The target is a Nudix hydrolase domain-containing protein with the sequence: MSTAERPHSVSVAGVIVDDAGRALLIQRRDNGQWEPPGGVLEPAETIPDALQREVLEETGMKIALPATLTGVYKNMTGLIVSLVFRCEAVDGSPTTGEETYALRWATREEVTQLADEAYAVRVLDALDAASPPAVRAHDGVRLV

The starting design is an 85-residue minibinder with the sequence: MSELLEMLREIRNARSIDESLVSEFRELLRGLGYDFDEDEVTFLMHLFKTAYIANASLYDEEEALEVSFEQALEILEEFIAEQQQ

Predicted structure:
């Protein structure tokens, strides 16, 4: 299958929001990028199960379910469709996972300072509790 | 040194760290004696931005830029050394 014919991957991400309106971001160990915790939806998982698993693995936090979908984001370069949810923590203390260099409770301003536009916007949509959910496209770093 | 400061301002102000900015910074770093790959340069840029948030409240602008770069560089070099073990 050529690159132009590849199927899309689906990912899920959870923006955990605290009482002060901050979002929990993870910093990737491979390139230092800041983003909400999340990852690839596996074939055998439901979306809620994948969301809980990814958040737990990357941050040590358990979230309340159901979580609220706040946006859908297509990476036009990577052929990834990301489903992003606003979440509330119900247990756990932030602890880095194996692929995570650092964690941060980021204010709205810090989100825009730390994360590339493509990832910052989905965190901001979740902080705003976007309704209806946002639908956006990006190239991996900025909106298109 | 003014070239470095101008680059650090550009990184601080960037809404996105794209390939062009990474390549430009990588070339500047080579001129300073650092031979980092693109992922390492990207990591350095994000470490710098994180450090700048804290240092901006402690120092004037130029010093905050310089201290943040030095702190980010130290962190990256330690990280690279750990990966080679």
């Amino acid at each position: 299958m050529s690159t132009a014919e590849r199927p899309h991957s689906v990912s899920v991400a959870g923006v955990i929001v605290d009482d002060a309106g901050r979002a929990l971001l993870i910093q990737r160990r491979d390139n230092g990028q800041w983003e909400p915790p999340g990852g690839v939806l596996e074939p055998a998982e439901t979306i809620p199960d994948a969301l809980q698993r990814e958040v737990l693995e990357e941050t040590g936090m358990k979230i309340a379910l159901p979580a609220t979908l706040t946006g859908v984001y297509k990476n036009m370069t990577g052929l990834i469709v990301s489903l992003v949810f606003r979440c509330e923590a119900v247990d756990g203390s932030p602890t880095t996972g194996e692929e995570t260099y650092a964690l941060r409770w980021a204010t709205r301003e810090e989100v825009t300072q730390l994360a590339d536009e493509a990832y910052a916007v989905r965190v901001l949509d979740a902080l705003d509790a976007a309704s209806p959910p946002a639908v956006r496209a990006h190239d991996g770093v900025r909106l298109v | 040194m003014s070239e470095l400061l101008e680059m650090l301002r550009e990184i601080r102000n960037a809404r996105s760290i794209d390939e062009s900015l990474v390549s430009e910074f990588r070339e500047l770093l080579r001129g300073l004696g650092y031979d980092f790959d693109e992922d390492e340069v990207t990591f350095l840029m994000h470490l710098f931005k994180t450090a700048y948030i804290a240092n901006a409240s402690l120092y004037d602008e130029e010093e905050a830029l310089e201290v943040s770069f030095e702190q980010a560089l130290e962190i990256l070099e330690e990280f690279i050394a750990e990966q080679q073990q």

The binder's third helix lies across the target's loop and strand from Asn31 to Trp34, between target Tyr101 and a target helix bearing Gln113 and Leu114. Binder residues 15 to 18 form a loop that meets target Asp116, Glu117, Val141 and Arg142, while the fourth helix reaches target Arg29 and Tyr101. All structures and effects on binding described here are computed predictions, not laboratory measurements. Each mutant of the binder is made from, and compared with, the best design so far, called the baseline.

The first mutant changes phenylalanine 43 to glutamine. Phe43, in the third helix, rests against target Asn31, Gly32 and Tyr101 and shares a backbone hydrogen bond with Asn31. The mutant ranks far lower and cannot be placed reliably on the target. A flexible polar amide is probably a poor substitute for the flat nonpolar ring.

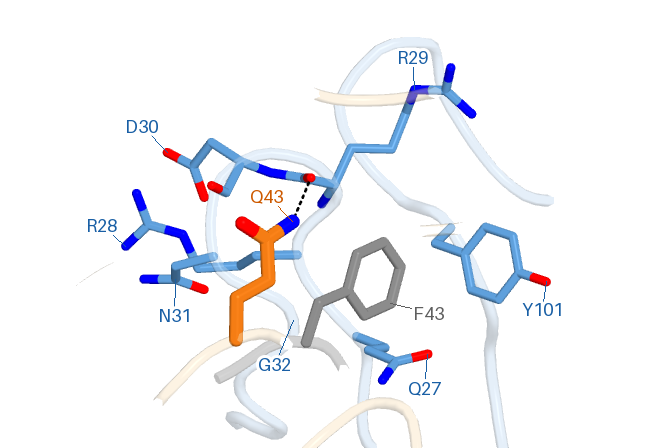
Phenylalanine 43 to glutamine, with the old side chain in gray, the new one in orange and target residues, including Asn31, Gly32 and Tyr101, in blue. The close-ups each come from a single predicted structure, whose polar contacts are dashed; the text counts only contacts that most of the models share.

The next mutant combines arginine 15 to asparagine, isoleucine 17 to histidine, aspartate 39 to serine and histidine 46 to asparagine. On the target, Arg15 pairs with Glu117, the Ile17 backbone bonds to Asp116, Asp39 touches Asn31, and His46 contacts Gly32, Gln33 and the Leu114 backbone. The combination ranks far lower. No dependable binding arrangement emerges, and the loss cannot be assigned to any one mutation.

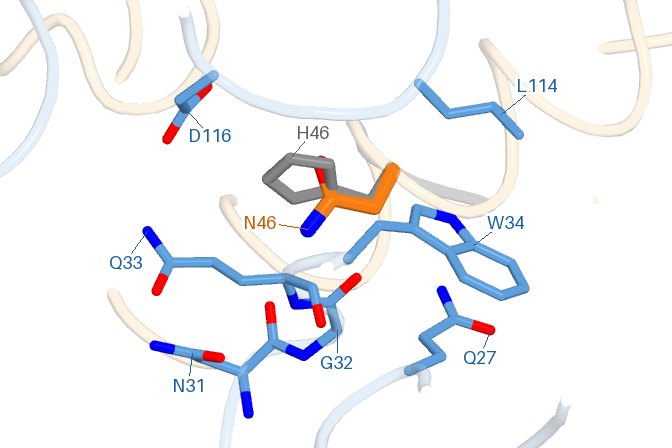
Histidine 46 to asparagine near target Gly32, Gln33 and Leu114, with the mutant laid onto the baseline's pose.

Leucine 47 to tyrosine alters a third-helix residue that only grazes target Gln27 and Tyr101. This mutant ranks far lower. Tyr47 presses against target Gln27, Gly32 and Tyr101 and bonds to the Arg29 backbone, but binder Thr42 loses its packing, and Phe43 its backbone bond, with target Asn31. The salt bridge from binder Arg15 also disappears. The larger ring appears to gain contacts by unsettling existing ones.

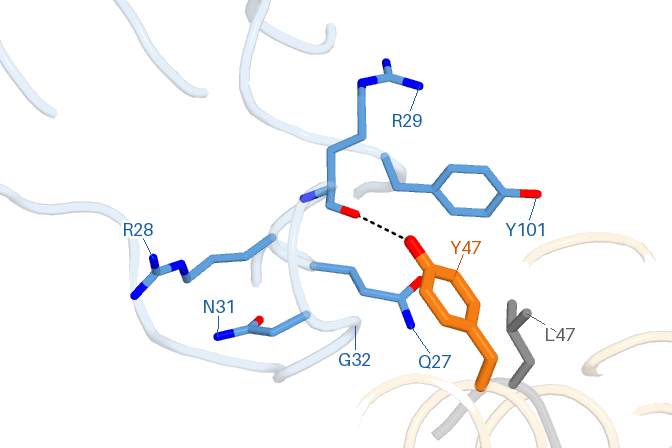
Leucine 47 to tyrosine beside target Gln27, Arg29, Gly32 and Tyr101.

Further along that helix, alanine 54 to glutamate replaces a residue with no persistent target contact. The mutant ranks higher and becomes the baseline. Glu54 forms a salt bridge with target Arg104, while binder His46 loses its bond to the target's Leu114 backbone. A polar side chain may suit this charged surface better than a methyl group does.

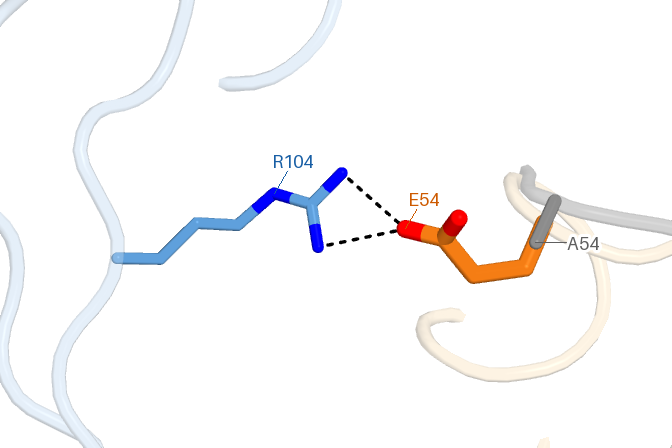
Alanine 54 to glutamate beside target Arg104.

With Glu54 in place, phenylalanine 43 to glutamine again removes the ring lying against target Asn31, Gly32 and Tyr101. The result ranks far lower. Gln43 touches target Asn31 and hydrogen-bonds to Tyr101, but lacks the backbone bond to Asn31 and the packing against Gly32 and Tyr101. A new polar contact apparently cannot replace the ring's fit.

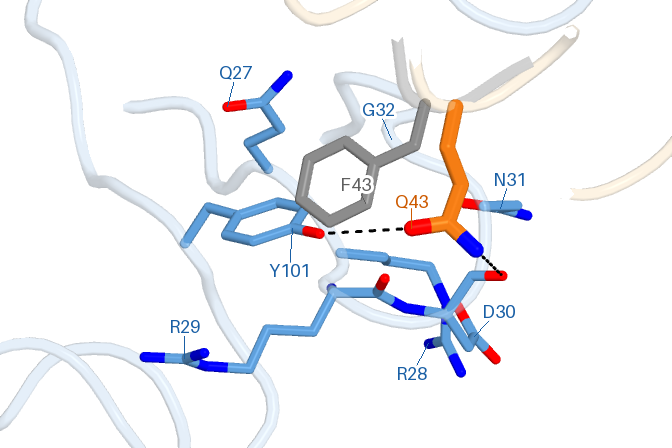
Phenylalanine 43 to glutamine near target Asn31, Gly32 and Tyr101.

Arginine 15 to glutamate reverses the charge of a loop residue joined to target Glu117 by a salt bridge and a backbone hydrogen bond. This mutant ranks lower. The backbone bond survives, but Glu15 now brings a negative charge close to target Glu117. Exchanging attraction for repulsion is the likely cost.

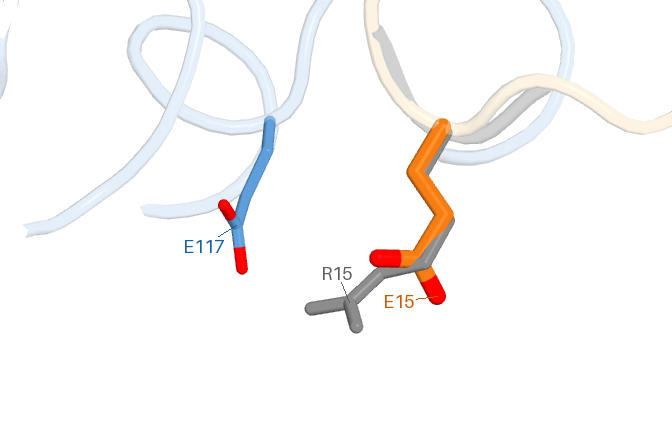
Arginine 15 to glutamate beside target Glu117.

In the third helix, lysine 49 to aspartate replaces a side chain that hydrogen-bonds to the backbone of target Gln113. The design ranks far lower. Asp49 makes only glancing contact with target Gln113 and Leu114, and binder Thr50 loses its packing against that leucine. Aspartate is short and cannot donate a hydrogen bond to a backbone carbonyl, which probably accounts for the drop.

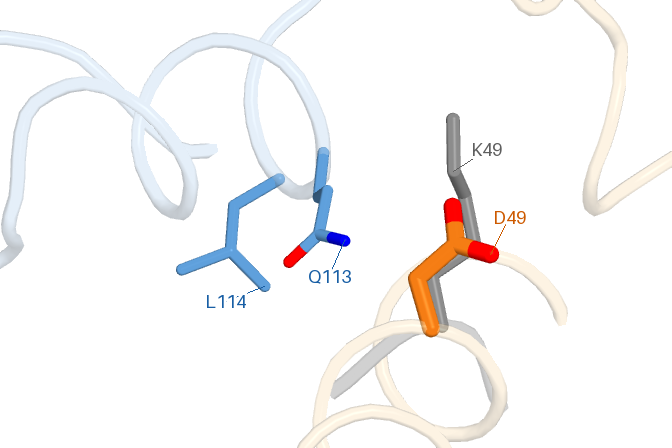
Lysine 49 to aspartate beside target Gln113 and Leu114.

Phenylalanine 43 to methionine substitutes a flexible nonpolar chain for the ring that contacts target Asn31, Gly32 and Tyr101. It ranks lower. Met43 retains only the packing against target Asn31, and binder Phe79 no longer rests on target Tyr101. The penalty is milder than with glutamine, suggesting that nonpolar character helps but shape matters too.

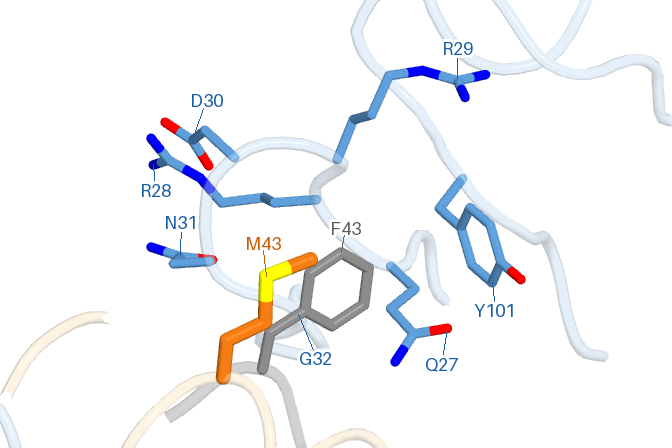
Phenylalanine 43 to methionine near target Asn31, Gly32 and Tyr101.

Alanine 56 to lysine lengthens a third-helix residue that has no regular partner on the target. The ranking is essentially unchanged, and the baseline keeps alanine. Lys56 merely brushes target Gln113, so the position seems too peripheral to contribute much.

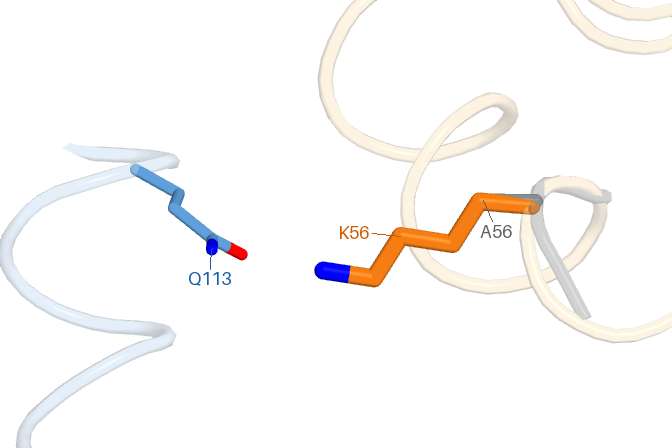
Alanine 56 to lysine beside target Gln113.

Threonine 50 to leucine changes a third-helix residue that hydrogen-bonds to target Trp34 and sits against Leu114. The mutant ranks far lower. The binder shifts on the target, leaving Leu50 without a lasting contact. Loss of the hydroxyl, added bulk or both may disfavor the original arrangement.

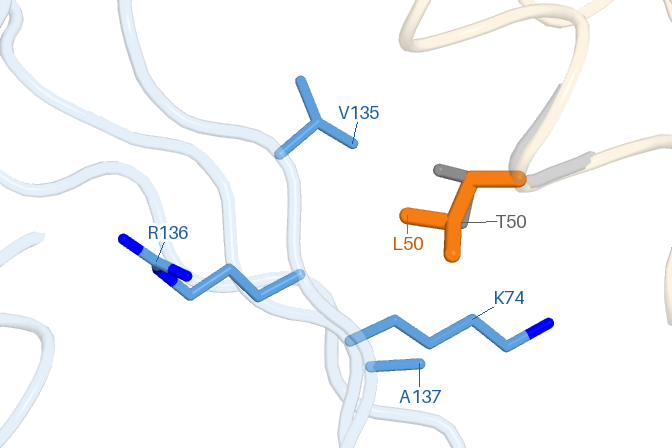
Threonine 50 to leucine with target Lys74, Val135, Arg136 and Ala137, the old binder laid onto the new pose.

Glutamate 54 to aspartate shortens the side chain paired with target Arg104. The two designs rank about equally, and Glu54 stays. Aspartate preserves the salt bridge, so the exact reach of the acid appears unimportant.

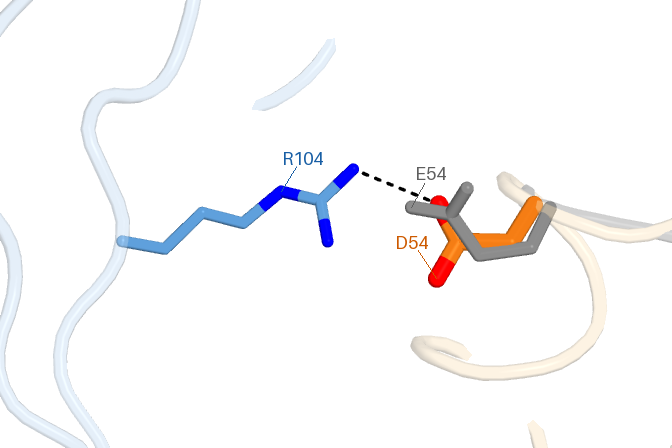
Glutamate 54 to aspartate beside target Arg104.

Glutamate 54 to glutamine keeps the length but removes the charge facing target Arg104. This mutant also ranks about level with the baseline and is not carried forward. Gln54 has no sustained target contact, so the salt bridge alone cannot explain the earlier gain over alanine. Polarity is common to all three replacements, but the contacts do not show why it would help.

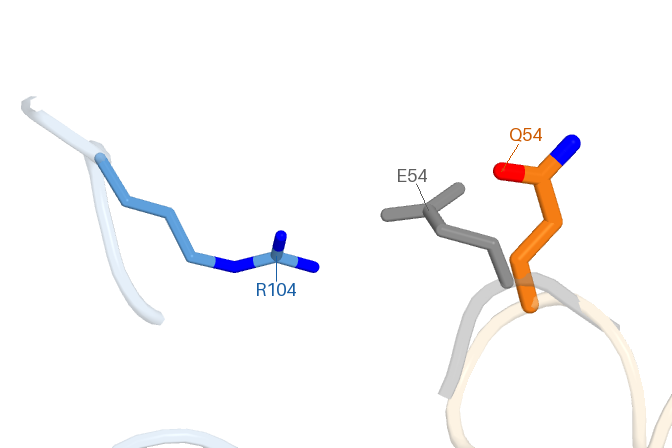
Glutamate 54 to glutamine beside target Arg104.

Threonine 50 to isoleucine keeps a branched side chain at the position that bonds to target Trp34 and touches Leu114. It ranks far lower, and the prediction settles on no trustworthy placement. Isoleucine and leucine are both larger than threonine and both lack its hydroxyl, so the site probably favors a small hydrogen-bonding residue, although size and polarity are not separated.

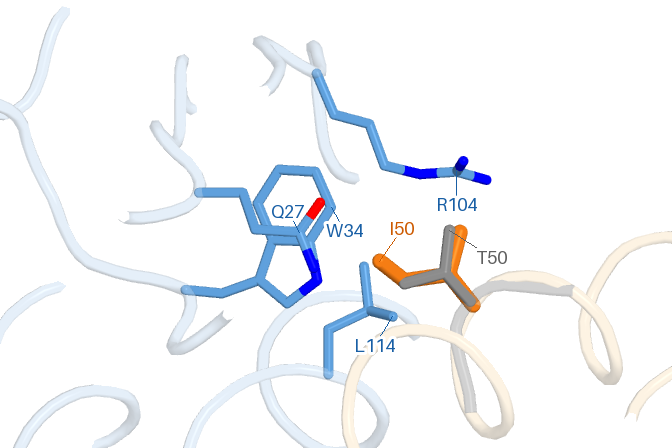
Threonine 50 to isoleucine near target Trp34 and Leu114, with the mutant laid onto the baseline's pose.

Another mutant joins arginine 15 to alanine, serine 16 to asparagine, phenylalanine 43 to leucine and phenylalanine 79 to isoleucine. On the target, Arg15 pairs with Glu117, Ser16 meets Val141 and Arg142, Phe43 covers Asn31, Gly32 and Tyr101, and Phe79 touches Arg29 and Tyr101. Together the mutations rank far lower. Ala15 loses the bonds to target Glu117, Leu43 packs only against target Asn31, and Ile79 only against target Tyr101. New contacts, including a salt bridge from binder Glu82 to target Arg29, seemingly fail to compensate, though no mutation's share is isolated.

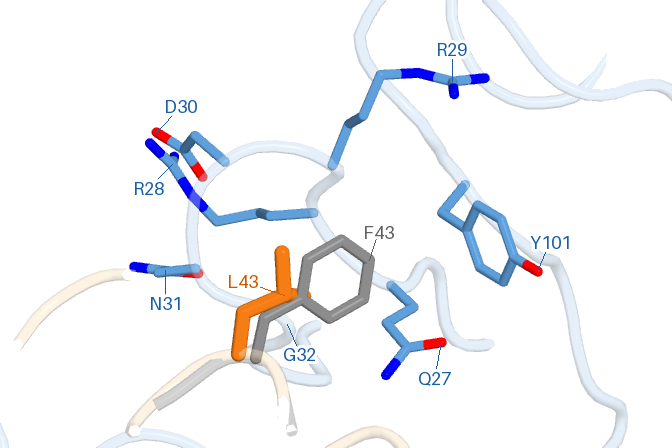
Phenylalanine 43 to leucine near target Asn31, Gly32 and Tyr101.

Serine 16 to alanine removes the hydroxyl from a loop residue that bonds to the backbone of target Val141 and lies against Val141 and Arg142. The mutant ranks higher, so Ala16 joins Glu54 in the baseline. Alanine gives up the hydrogen bond but packs against target Asp116 as well as Val141 and Arg142. A methyl group may fit here without the cost of stripping water from a hydroxyl.

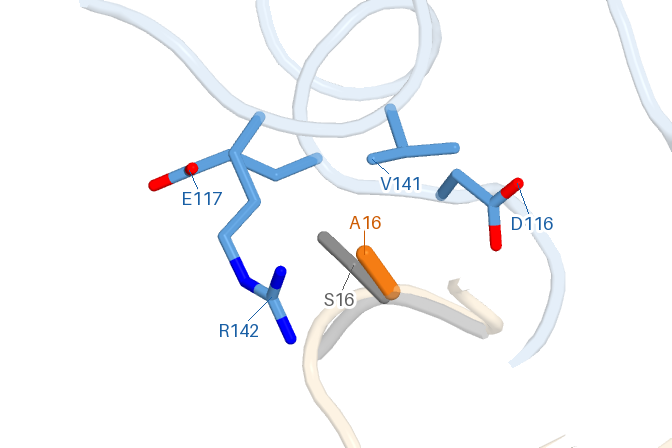
Serine 16 to alanine among target Asp116, Glu117, Val141 and Arg142.

The following mutant combines asparagine 13 to aspartate, histidine 46 to asparagine, isoleucine 53 to valine and isoleucine 75 to glutamate. Asn13, in the first helix, has no stable target contact. His46 touches target Gly32 and Gln33, Ile53 lies against target Glu110, Gln113 and Leu114, and Ile75, in the fourth helix, skims target Tyr101. The combination ranks higher, and all four mutations enter the baseline.

Asn46 bonds to the backbone of target Asn31 and still touches Gly32, while Glu75 both packs against and hydrogen-bonds to target Tyr101. Val53 keeps isoleucine's partners, and Asp13 remains unengaged. Binder Lys49 moves its hydrogen bond from the backbone of target Gln113 to that of Leu114, against which binder Thr50 no longer packs. The new hydrogen bonds plausibly help, but no single mutation can be credited.

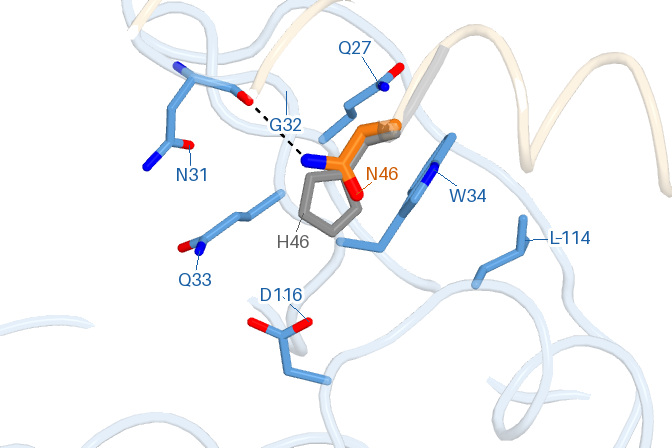
Histidine 46 to asparagine near target Asn31, Gly32 and Gln33.

Aspartate 39 to serine changes a third-helix residue now in only faint contact with target Asp30 and Asn31. The ranking holds about steady, and Asp39 is retained. Serine is equally marginal at the interface. Since both Ser39 and Asn46 are tolerated here, the earlier mutant containing them may have suffered from its loop mutations at 15 and 17, although the backgrounds differ.

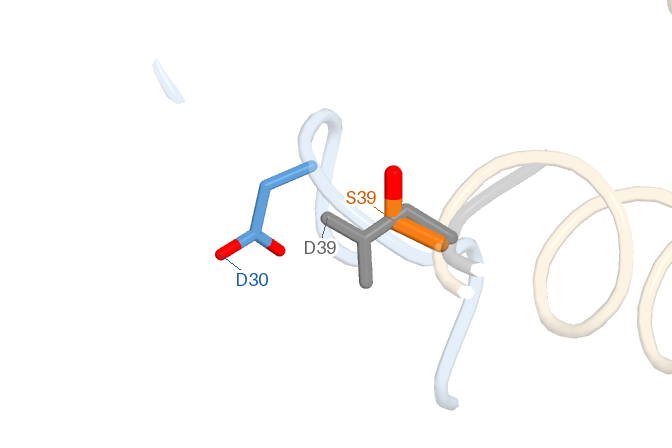
Aspartate 39 to serine beside target Asp30.

Phenylalanine 79 to tyrosine adds a hydroxyl to the fourth-helix ring that rests on target Arg29 and Tyr101. The mutant ranks about the same, leaving the baseline as it is. Tyr79 stays against target Tyr101 and trades packing on Arg29 for a hydrogen bond to its backbone, apparently an even exchange.

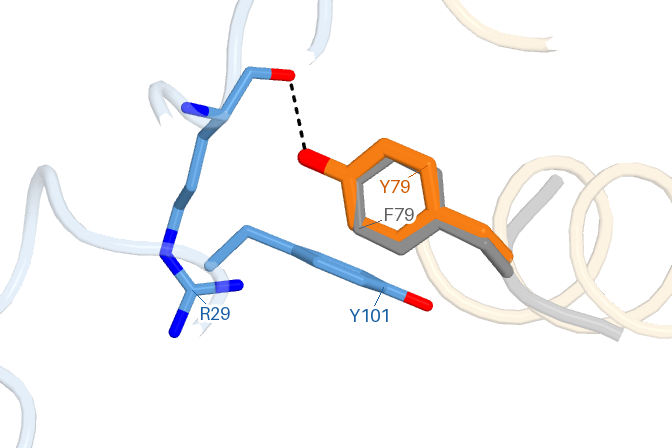
Phenylalanine 79 to tyrosine beside target Arg29 and Tyr101.

Phenylalanine 43 to tyrosine adds the same group to the ring against target Asn31, Gly32 and Tyr101. This design ranks far lower. Tyr43 bonds to the backbone of target Arg29 but loses the backbone bond to Asn31 and the packing against Tyr101. Binder Glu75 also stops packing against that tyrosine, and binder Lys49 loses its bond to target Leu114. Accommodating the hydroxyl probably displaces the ring and disturbs the wider interface.

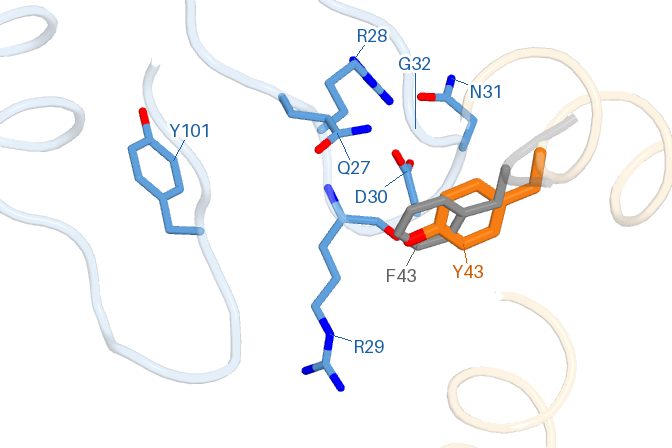
Phenylalanine 43 to tyrosine near target Arg29, Asn31, Gly32 and Tyr101.

The best design overall carries Asp13, Ala16, Asn46, Val53, Glu54 and Glu75. It ranks far higher than the starting design, and its interface is predicted with confidence. Its sequence is: MSELLEMLREIRDARAIDESLVSEFRELLRGLGYDFDEDEVTFLMNLFKTAYVENASLYDEEEALEVSFEQALEELEEFIAEQQQ

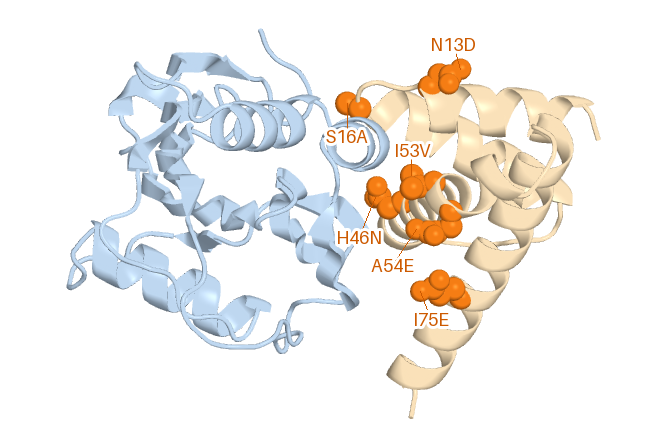
The whole final complex, with the target in pale blue, the binder in pale orange and the side chains that differ from the start as orange spheres.

The predictions favor an interface carried by binder positions 43, 49 and 50 on the third helix. Position 43 prefers phenylalanine, lying against target Asn31, Gly32 and Tyr101 with its backbone bonded to Asn31. Position 49 suits a long, positive hydrogen-bond donor such as lysine that reaches the target backbone at Gln113 or Leu114, and position 50 suits the small, polar threonine beside target Trp34. In the binder's loop, the predictions favor arginine at 15 opposite target Glu117 and alanine at 16 against target Asp116, Val141 and Arg142. Position 54, near target Arg104, does well with a polar residue, whether acidic or neutral. Binder Asn46, Val53 and Glu75 are supported only as a group with Asp13, while position 79 accepts phenylalanine or tyrosine and positions 39 and 56 tolerate the changes tried.

The binder changes to avoid, for predicted binding, are an acid at 15 or 49, a larger nonpolar residue at 50, tyrosine at 47, and glutamine, methionine or tyrosine at 43. On this target, the predictions disfavor a new hydrogen bond that comes at the expense of the fit around Asn31.